# Substitutions in a nanobody against Enterocin A Immunity

The target was the Enterocin A Immunity protein: MKDIKILKTQYQILLDNLIHYGDKSNIPQIQTIKYILNLLDSNPDMTQIKTMNESLYPPRGGLGEFYVWDDDYDKRIDLNEPIDKAKSITWEILMKD

The starting nanobody, numbered sequentially rather than by an antibody scheme, was: QVQLVESGGGLVQAGGSLRLSCAASGFTFSKNMMWWYRQAPGKEREWVAAINSLGTLIWYADSVKGRFTISRDNAKNTVYLQMNSLKPEDTAVYYCNVKDMGAFSPSNEYWGQGTQVTVSA

Here is the predicted structure of the unmutated complex.
């Protein structure tokens, strides 16, 4: 299904960036995304995945506050654009009617 | 044309209770997380509570845990904040908030006009 393939791609982007740039405070998001990717590979309950996606955005910390810093402004924009897009695309797919 | 309208504020004695409501329109309410914030005079706005789209994940600020309960009724497009054991330090304007996480824009969020809660000693 096209939506499942898109979700897998975008969650893999988020996971790779969290592993490379994140710190110990991001371990819960890493674990949750790994579990989401496993569910998407088998028999996904989309309501469960929607709820797990929402758990990635607690009021403090989480993906909502995950940002990659670089002293070079242009590089900083390039590093964060795919992260911001992945957050938006996963949200749109899971939360749309 | 997102609209959030808070109600239920008022004057109450310490130890009392109030129930706030936030009526939502102009977006698909059942697909969005909802937040409550408050702002006391001379202070920055602070987060109070949050609830996910289905009402199955709930978060509270430490200052209100055990006293406040957030809930939602997706059939009525309304989010609630039940405030018990109120203290003078809970005095503030209370706002509901929704964030547009699907737009490719990091700043898209919407606020109600707020409702005043005043807790007398």
């Amino acid at each position: 299904m096209k939506d499942i393939k898109i979700l897998k791609t975008q969650y893999q982007i988020l996971l790779d960036n969290l592993i490379h740039y994140g710190d110990k405070s991001n371990i819960p998001q890493i674990q949750t995304i790994k579990y989401i990717l496993n569910l998407l590979d088998s028999n996904p309950d989309m309501t469960q995945i929607k709820t797990m996606n929402e758990s990635l955005y607690p009021p403090r910390g989480g993906l909502g506050e995950f940002y990659v810093w670089d002293d070079d402004y242009d590089k900083r924009i390039d590093l964060n654009e795919p992260i911001d897009k992945a957050k938006s695309i996963t949200w749109e797919i899971l939360m749309k009617d | 044309q997102v609209q959030l309208v808070e109600s239920g504020g008022g004057l109450v004695q310490a130890g009392g209770s109030l129930r706030l409501s936030c009526a939502a329109s102009g977006f698909t309410f059942s697909k969005n997380m909802m937040w409550w914030y408050r702002q006391a005079p001379g202070k920055e706005r602070e987060w109070v509570a949050a609830i996910n789209s289905l009402g199955t994940l709930i978060w509270y600020a430490d200052s209100v845990k055990g006293r406040f309960t957030i809930s939602r009724d997706n059939a009525k497009n309304t989010v609630y904040l039940q405030m018990n054991s109120l203290k003078p330090e809970d005095t503030a304007v209370y706002y509901c908030n929704v964030k547009d996480m699907g737009a490719f824009s990091p700043s898209n969020e919407y606020w109600g006009q707020g409702t005043q809660v005043t807790v007398s000693a």

All structures and changes in binding here were predicted by a computational model, not measured.

## L57M

We began with L57M in the nanobody's CDR2, where leucine rested against the target's T51, E54 and S55. The modelled interface deteriorated sharply. The variant had no reliable binding pose, so we could only infer that a longer, more flexible chain suited this helical patch poorly.

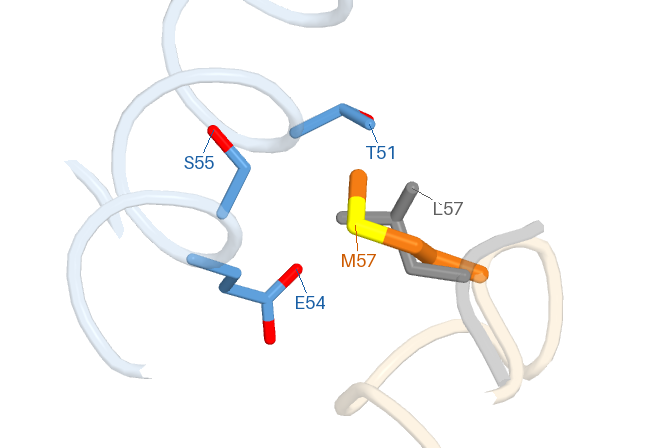
L57M beside target T51, E54 and S55, with the old side chain in gray, the new one in orange and target residues in blue. Only one of the repeated predictions is pictured each time, with dashes for its possible hydrogen bonds; some don't hold up in repeat predictions, and the text doesn't count them.

## N52T

Back on the starting design, N52T replaced a CDR2 asparagine that lay against target E54 and hydrogen-bonded to it. The substitution was predicted to be highly deleterious, and the nanobody could not be placed with confidence. Threonine can donate a hydrogen bond too, but it probably lacked the amide's reach.

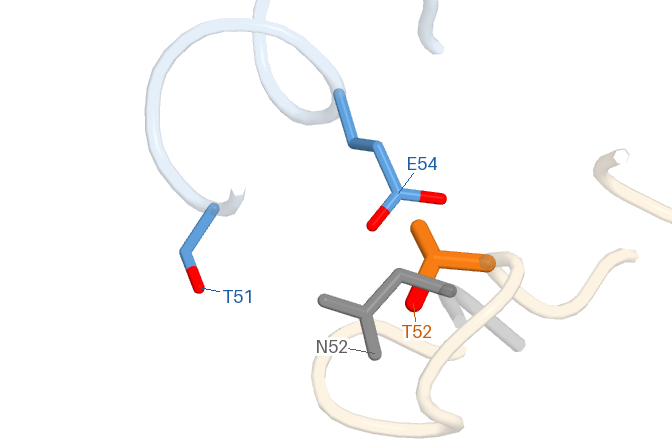
N52T with target T51 and E54.

## F104E

In CDR3, F104E put glutamate in place of a ring that touched target D84 and K85. The modelled interaction got much weaker, and no dependable pose emerged. Losing the aromatic surface and bringing a negative charge near D84 were both plausible costs.

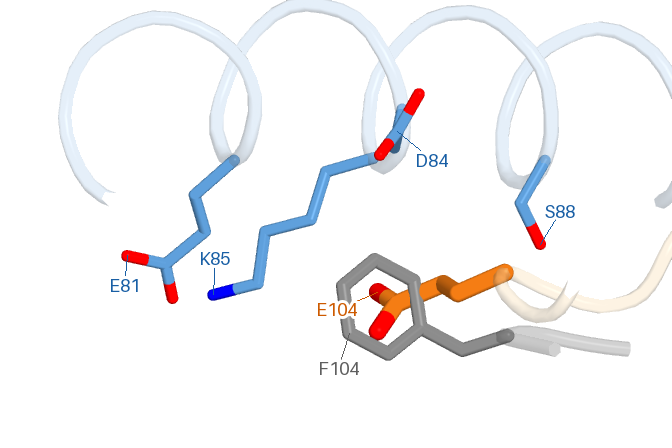
F104E with target E81, D84, K85 and S88.

## L57N

L57N exchanged the leucine over target T51, E54 and S55 for a polar residue of similar size. This was predicted to be very harmful, and the binding pose became uncertain. Taken with methionine, it suggested that both shape and hydrophobicity mattered here.

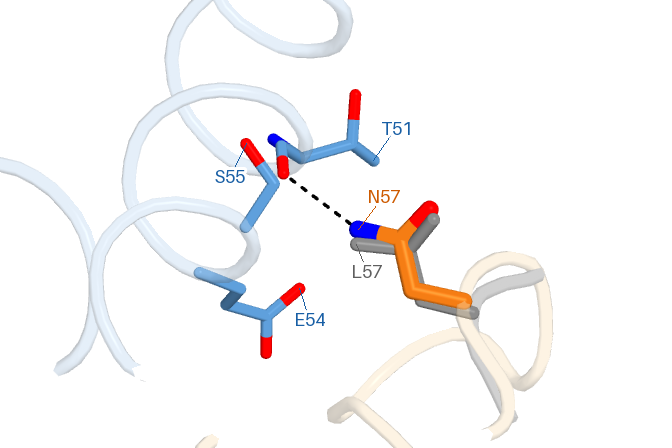
L57N with target T51, E54 and S55.

## N52A

N52A trimmed the asparagine bonded to target E54 down to a methyl group. The modelled interface deteriorated severely, leaving no trustworthy pose. Alanine's side chain cannot form hydrogen bonds, so the missing bond to E54 was a likely cause.

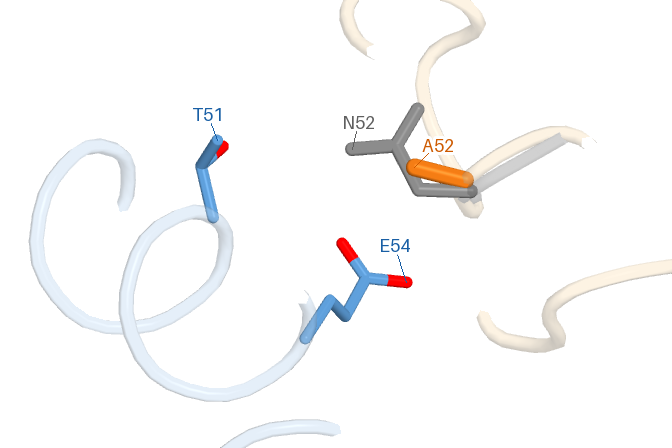
N52A laid onto the earlier design's pose, with target T51 and E54.

## A50Y

A50Y placed a large aromatic residue in CDR2, where alanine only grazed target P59. The substitution was predicted to be strongly deleterious. No convincing complex remained to inspect, but there may have been too little room for a ring beside the target's loop.

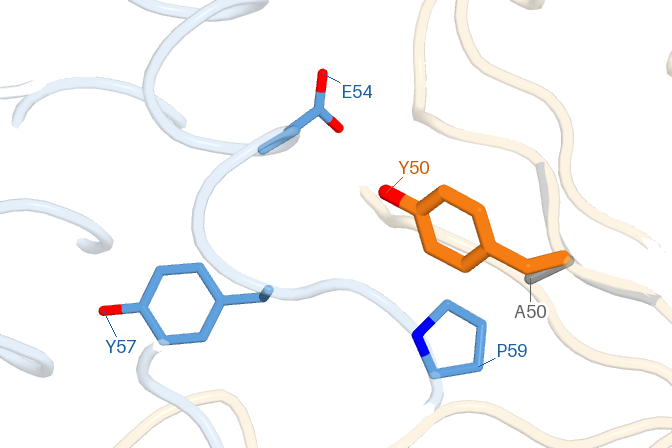
A50Y superimposed on the earlier design's pose, with target E54, Y57 and P59.

## G102S

G102S added a small polar side chain in CDR3, where glycine lightly brushed target S88, W91 and E92. It was predicted to be neutral, and the starting design remained the current lead. Serine made contact with W91 and E92, while the nanobody's A103 lost its backbone hydrogen bond to S88. The gain and the loss may have cancelled out.

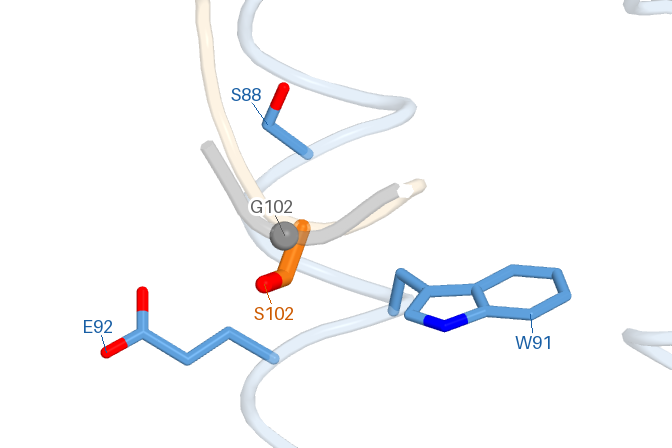
G102S with target S88, W91 and E92.

## S105P

Further along CDR3, S105P replaced a serine that had no consistent contact with the target. The modelled interface improved, and this variant became the current lead.

Proline itself only skimmed target D84, but its neighbour F104 left target K85 and gained contacts with Y57 and K87. Nanobody K31 lost its contact with target M95, and A103 lost its backbone hydrogen bond to target S88. Because proline restricts the backbone, it may have seated the F104 ring well enough to outweigh those losses.

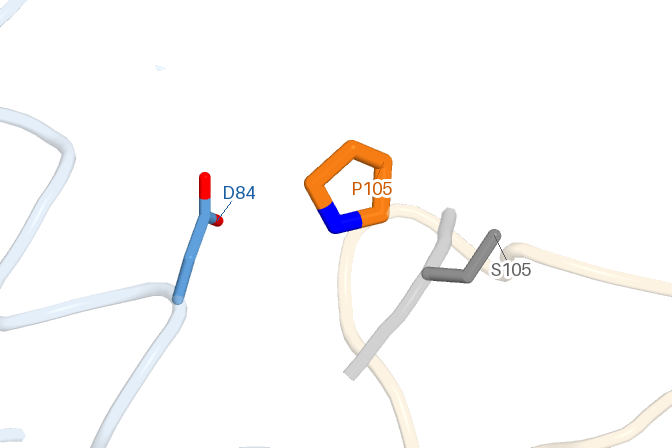
S105P near target D84, with the old binder laid onto the new pose.

## F104K

With S105P carried forward, F104K replaced a phenylalanine that now touched target Y57, D84, K87 and S88, with a backbone hydrogen bond to S88. The modelled interaction became far weaker. Lysine kept only a glancing contact with D84. Any attraction to that acidic residue apparently could not replace the ring's packing.

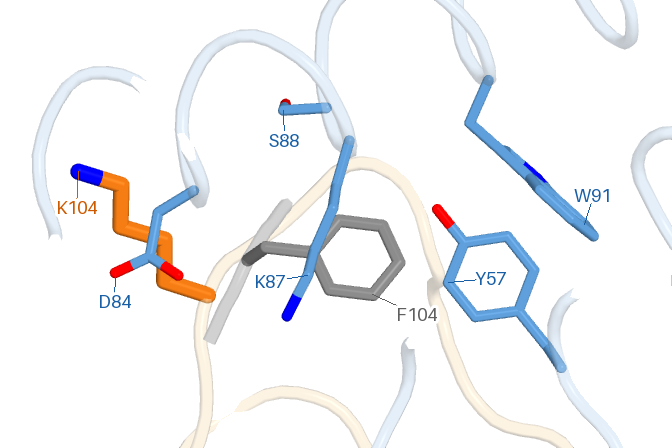
F104K with target Y57, D84, K87, S88 and W91.

## N52R

N52R put a positive charge where asparagine hydrogen-bonded to target E54. It was predicted to be very harmful, and the model found no reliable pose. Although the charges were complementary, arginine was probably too long for a site that seemed to need asparagine's particular geometry.

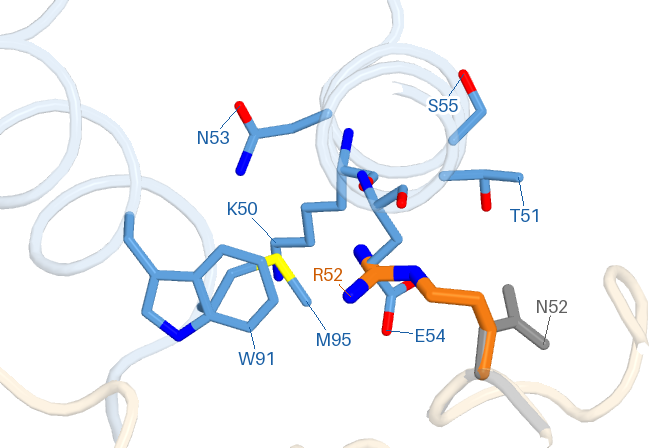
N52R laid onto the earlier design's pose, with target K50, T51, N53, E54, S55, W91 and M95.

## L57M with S105P in place

L57M was next made in the proline-containing lead, where leucine still covered target T51, E54 and S55. The modelled interface deteriorated greatly. This time there was a pose, and methionine touched the same residues as leucine, so the contacts did not explain the loss.

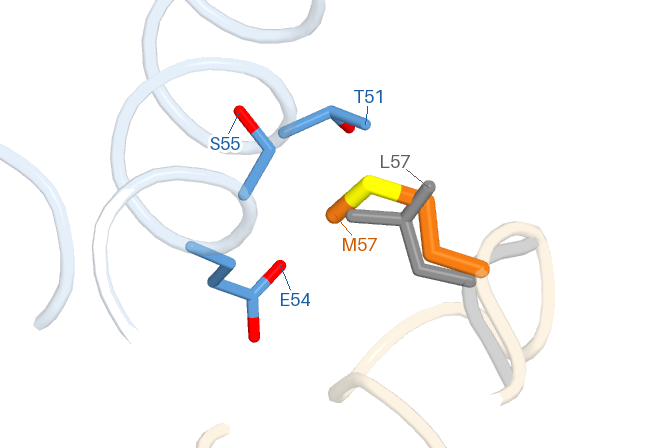
L57M with target T51, E54 and S55.

## S53R

S53R changed a CDR2 serine that made both backbone and side-chain hydrogen bonds to target E54. The modelled interaction got weaker. Yet arginine kept the backbone bond, formed a salt bridge with E54, and lay against target K50, E54 and M95. Perhaps these contacts did not repay the loss of serine's compact hydrogen bond, or the positive charge sat poorly near K50.

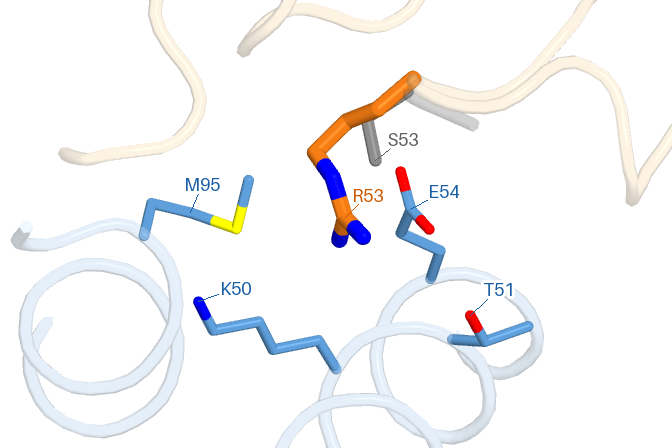
S53R with target K50, T51, E54 and M95.

## G102R

G102R introduced a long, charged side chain at the CDR3 glycine that lay loosely against target S88, W91 and E92. The substitution was predicted to be beneficial, and it joined S105P in the current lead.

R102 made a backbone hydrogen bond to S88 and stretched across target W91, E92 and M95. In CDR1, K31 regained its contact with M95 and hydrogen-bonded to the backbone of target M95 and K96, while the nanobody's F104 lost its packing against S88. Arginine probably offered what serine could not: enough length to reach M95, and a positive charge near E92.

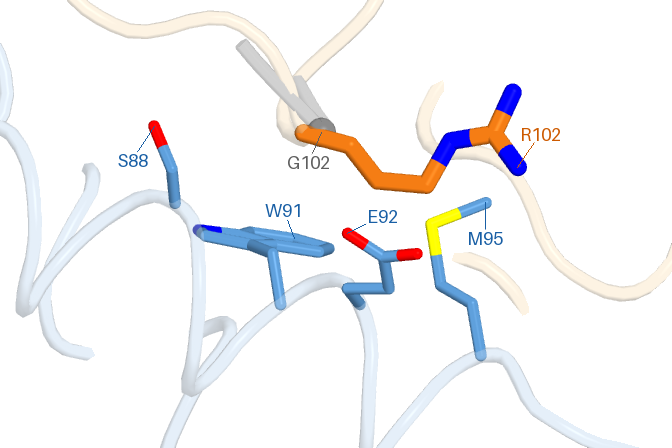
G102R with target S88, W91, E92 and M95.

## L57I

On this new lead, L57I swapped the leucine against target T51, E54 and S55 for its isomer. The change was predicted to be harmless, but brought no gain and was not kept. Isoleucine held on to T51 and S55 while losing E54, which suggested that a compact, branched hydrocarbon was the main requirement.

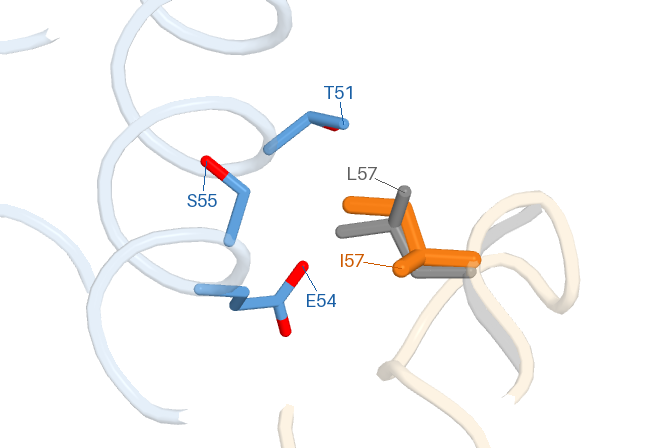
L57I with target T51, E54 and S55.

## N52R with G102R and S105P in place

N52R was then made in the current lead, whose asparagine still hydrogen-bonded to target E54. The modelled interaction got much weaker, with no credible pose. The CDR3 substitutions had apparently not relaxed the need for asparagine here.

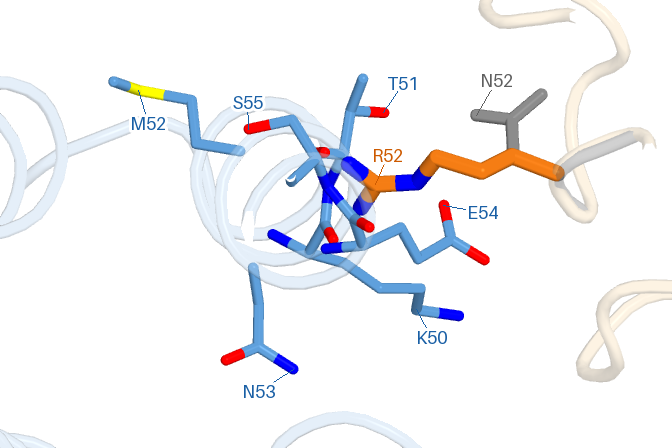
N52R superimposed on the earlier design's pose, with target K50, T51, M52, N53, E54 and S55.

## F104Y

F104Y added a hydroxyl to the phenylalanine that touched target Y57, D84 and K87 and made a backbone hydrogen bond to S88. It was predicted to be deleterious. Tyrosine kept Y57 and K87 and reached target W91, but lost D84 and the bond to S88. Elsewhere, nanobody S53 gained a hydrogen bond to target K50. The hydroxyl may have pushed the ring out of its preferred position.

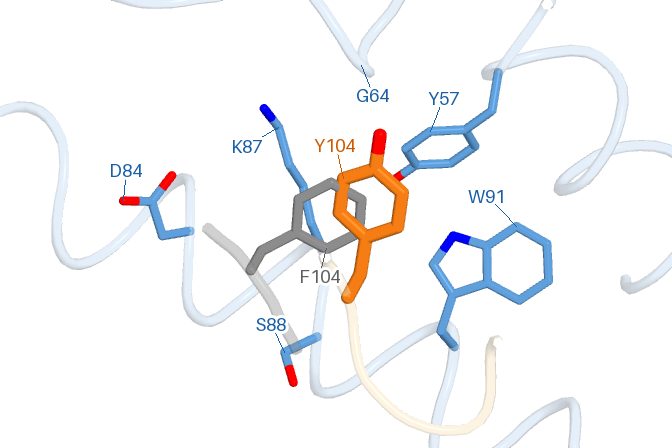
F104Y with target Y57, G64, D84, K87, S88 and W91.

## The design with G102R and S105P

The best design carried G102R and S105P. Its modelled interface was greatly improved over the start and was predicted with confidence.

Its sequence was: QVQLVESGGGLVQAGGSLRLSCAASGFTFSKNMMWWYRQAPGKEREWVAAINSLGTLIWYADSVKGRFTISRDNAKNTVYLQMNSLKPEDTAVYYCNVKDMRAFPPSNEYWGQGTQVTVSA

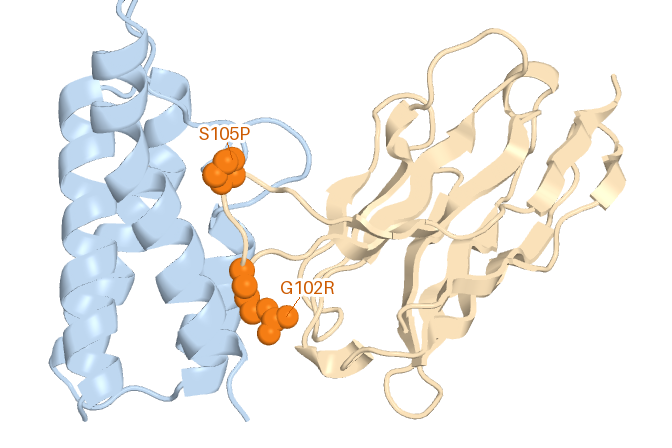
The whole final complex, with the target in pale blue, the nanobody in pale orange and the side chains from G102R and S105P as orange spheres.

So what did this target want from a binder? Around target E54, the predictions favored short hydrogen-bonding side chains at nanobody positions 52 and 53, namely asparagine and serine. Over target T51 and S55, they favored leucine or isoleucine at position 57. Beside target P59, alanine at position 50 fared far better than tyrosine.

Along the target helix from D84 to M95, the predictions favored phenylalanine at nanobody position 104, proline beside it at 105, and arginine's long, positive side chain at 102. The nanobody's K31 met the target's C-terminal end, including a salt bridge to D97. Its M33 and M101 touched target W91, and its W47 and W59 touched target P59, although these positions and K31 were never varied.

The predictions argued against replacing N52, putting methionine or asparagine at 57, or putting a charge or even a hydroxyl at 104. They also cautioned against matching charges alone: arginine near target E92 was predicted to be helpful where it replaced a glycine, but positive residues near E54 or D84 were predicted to be harmful where they displaced an existing hydrogen bond or a well-packed ring.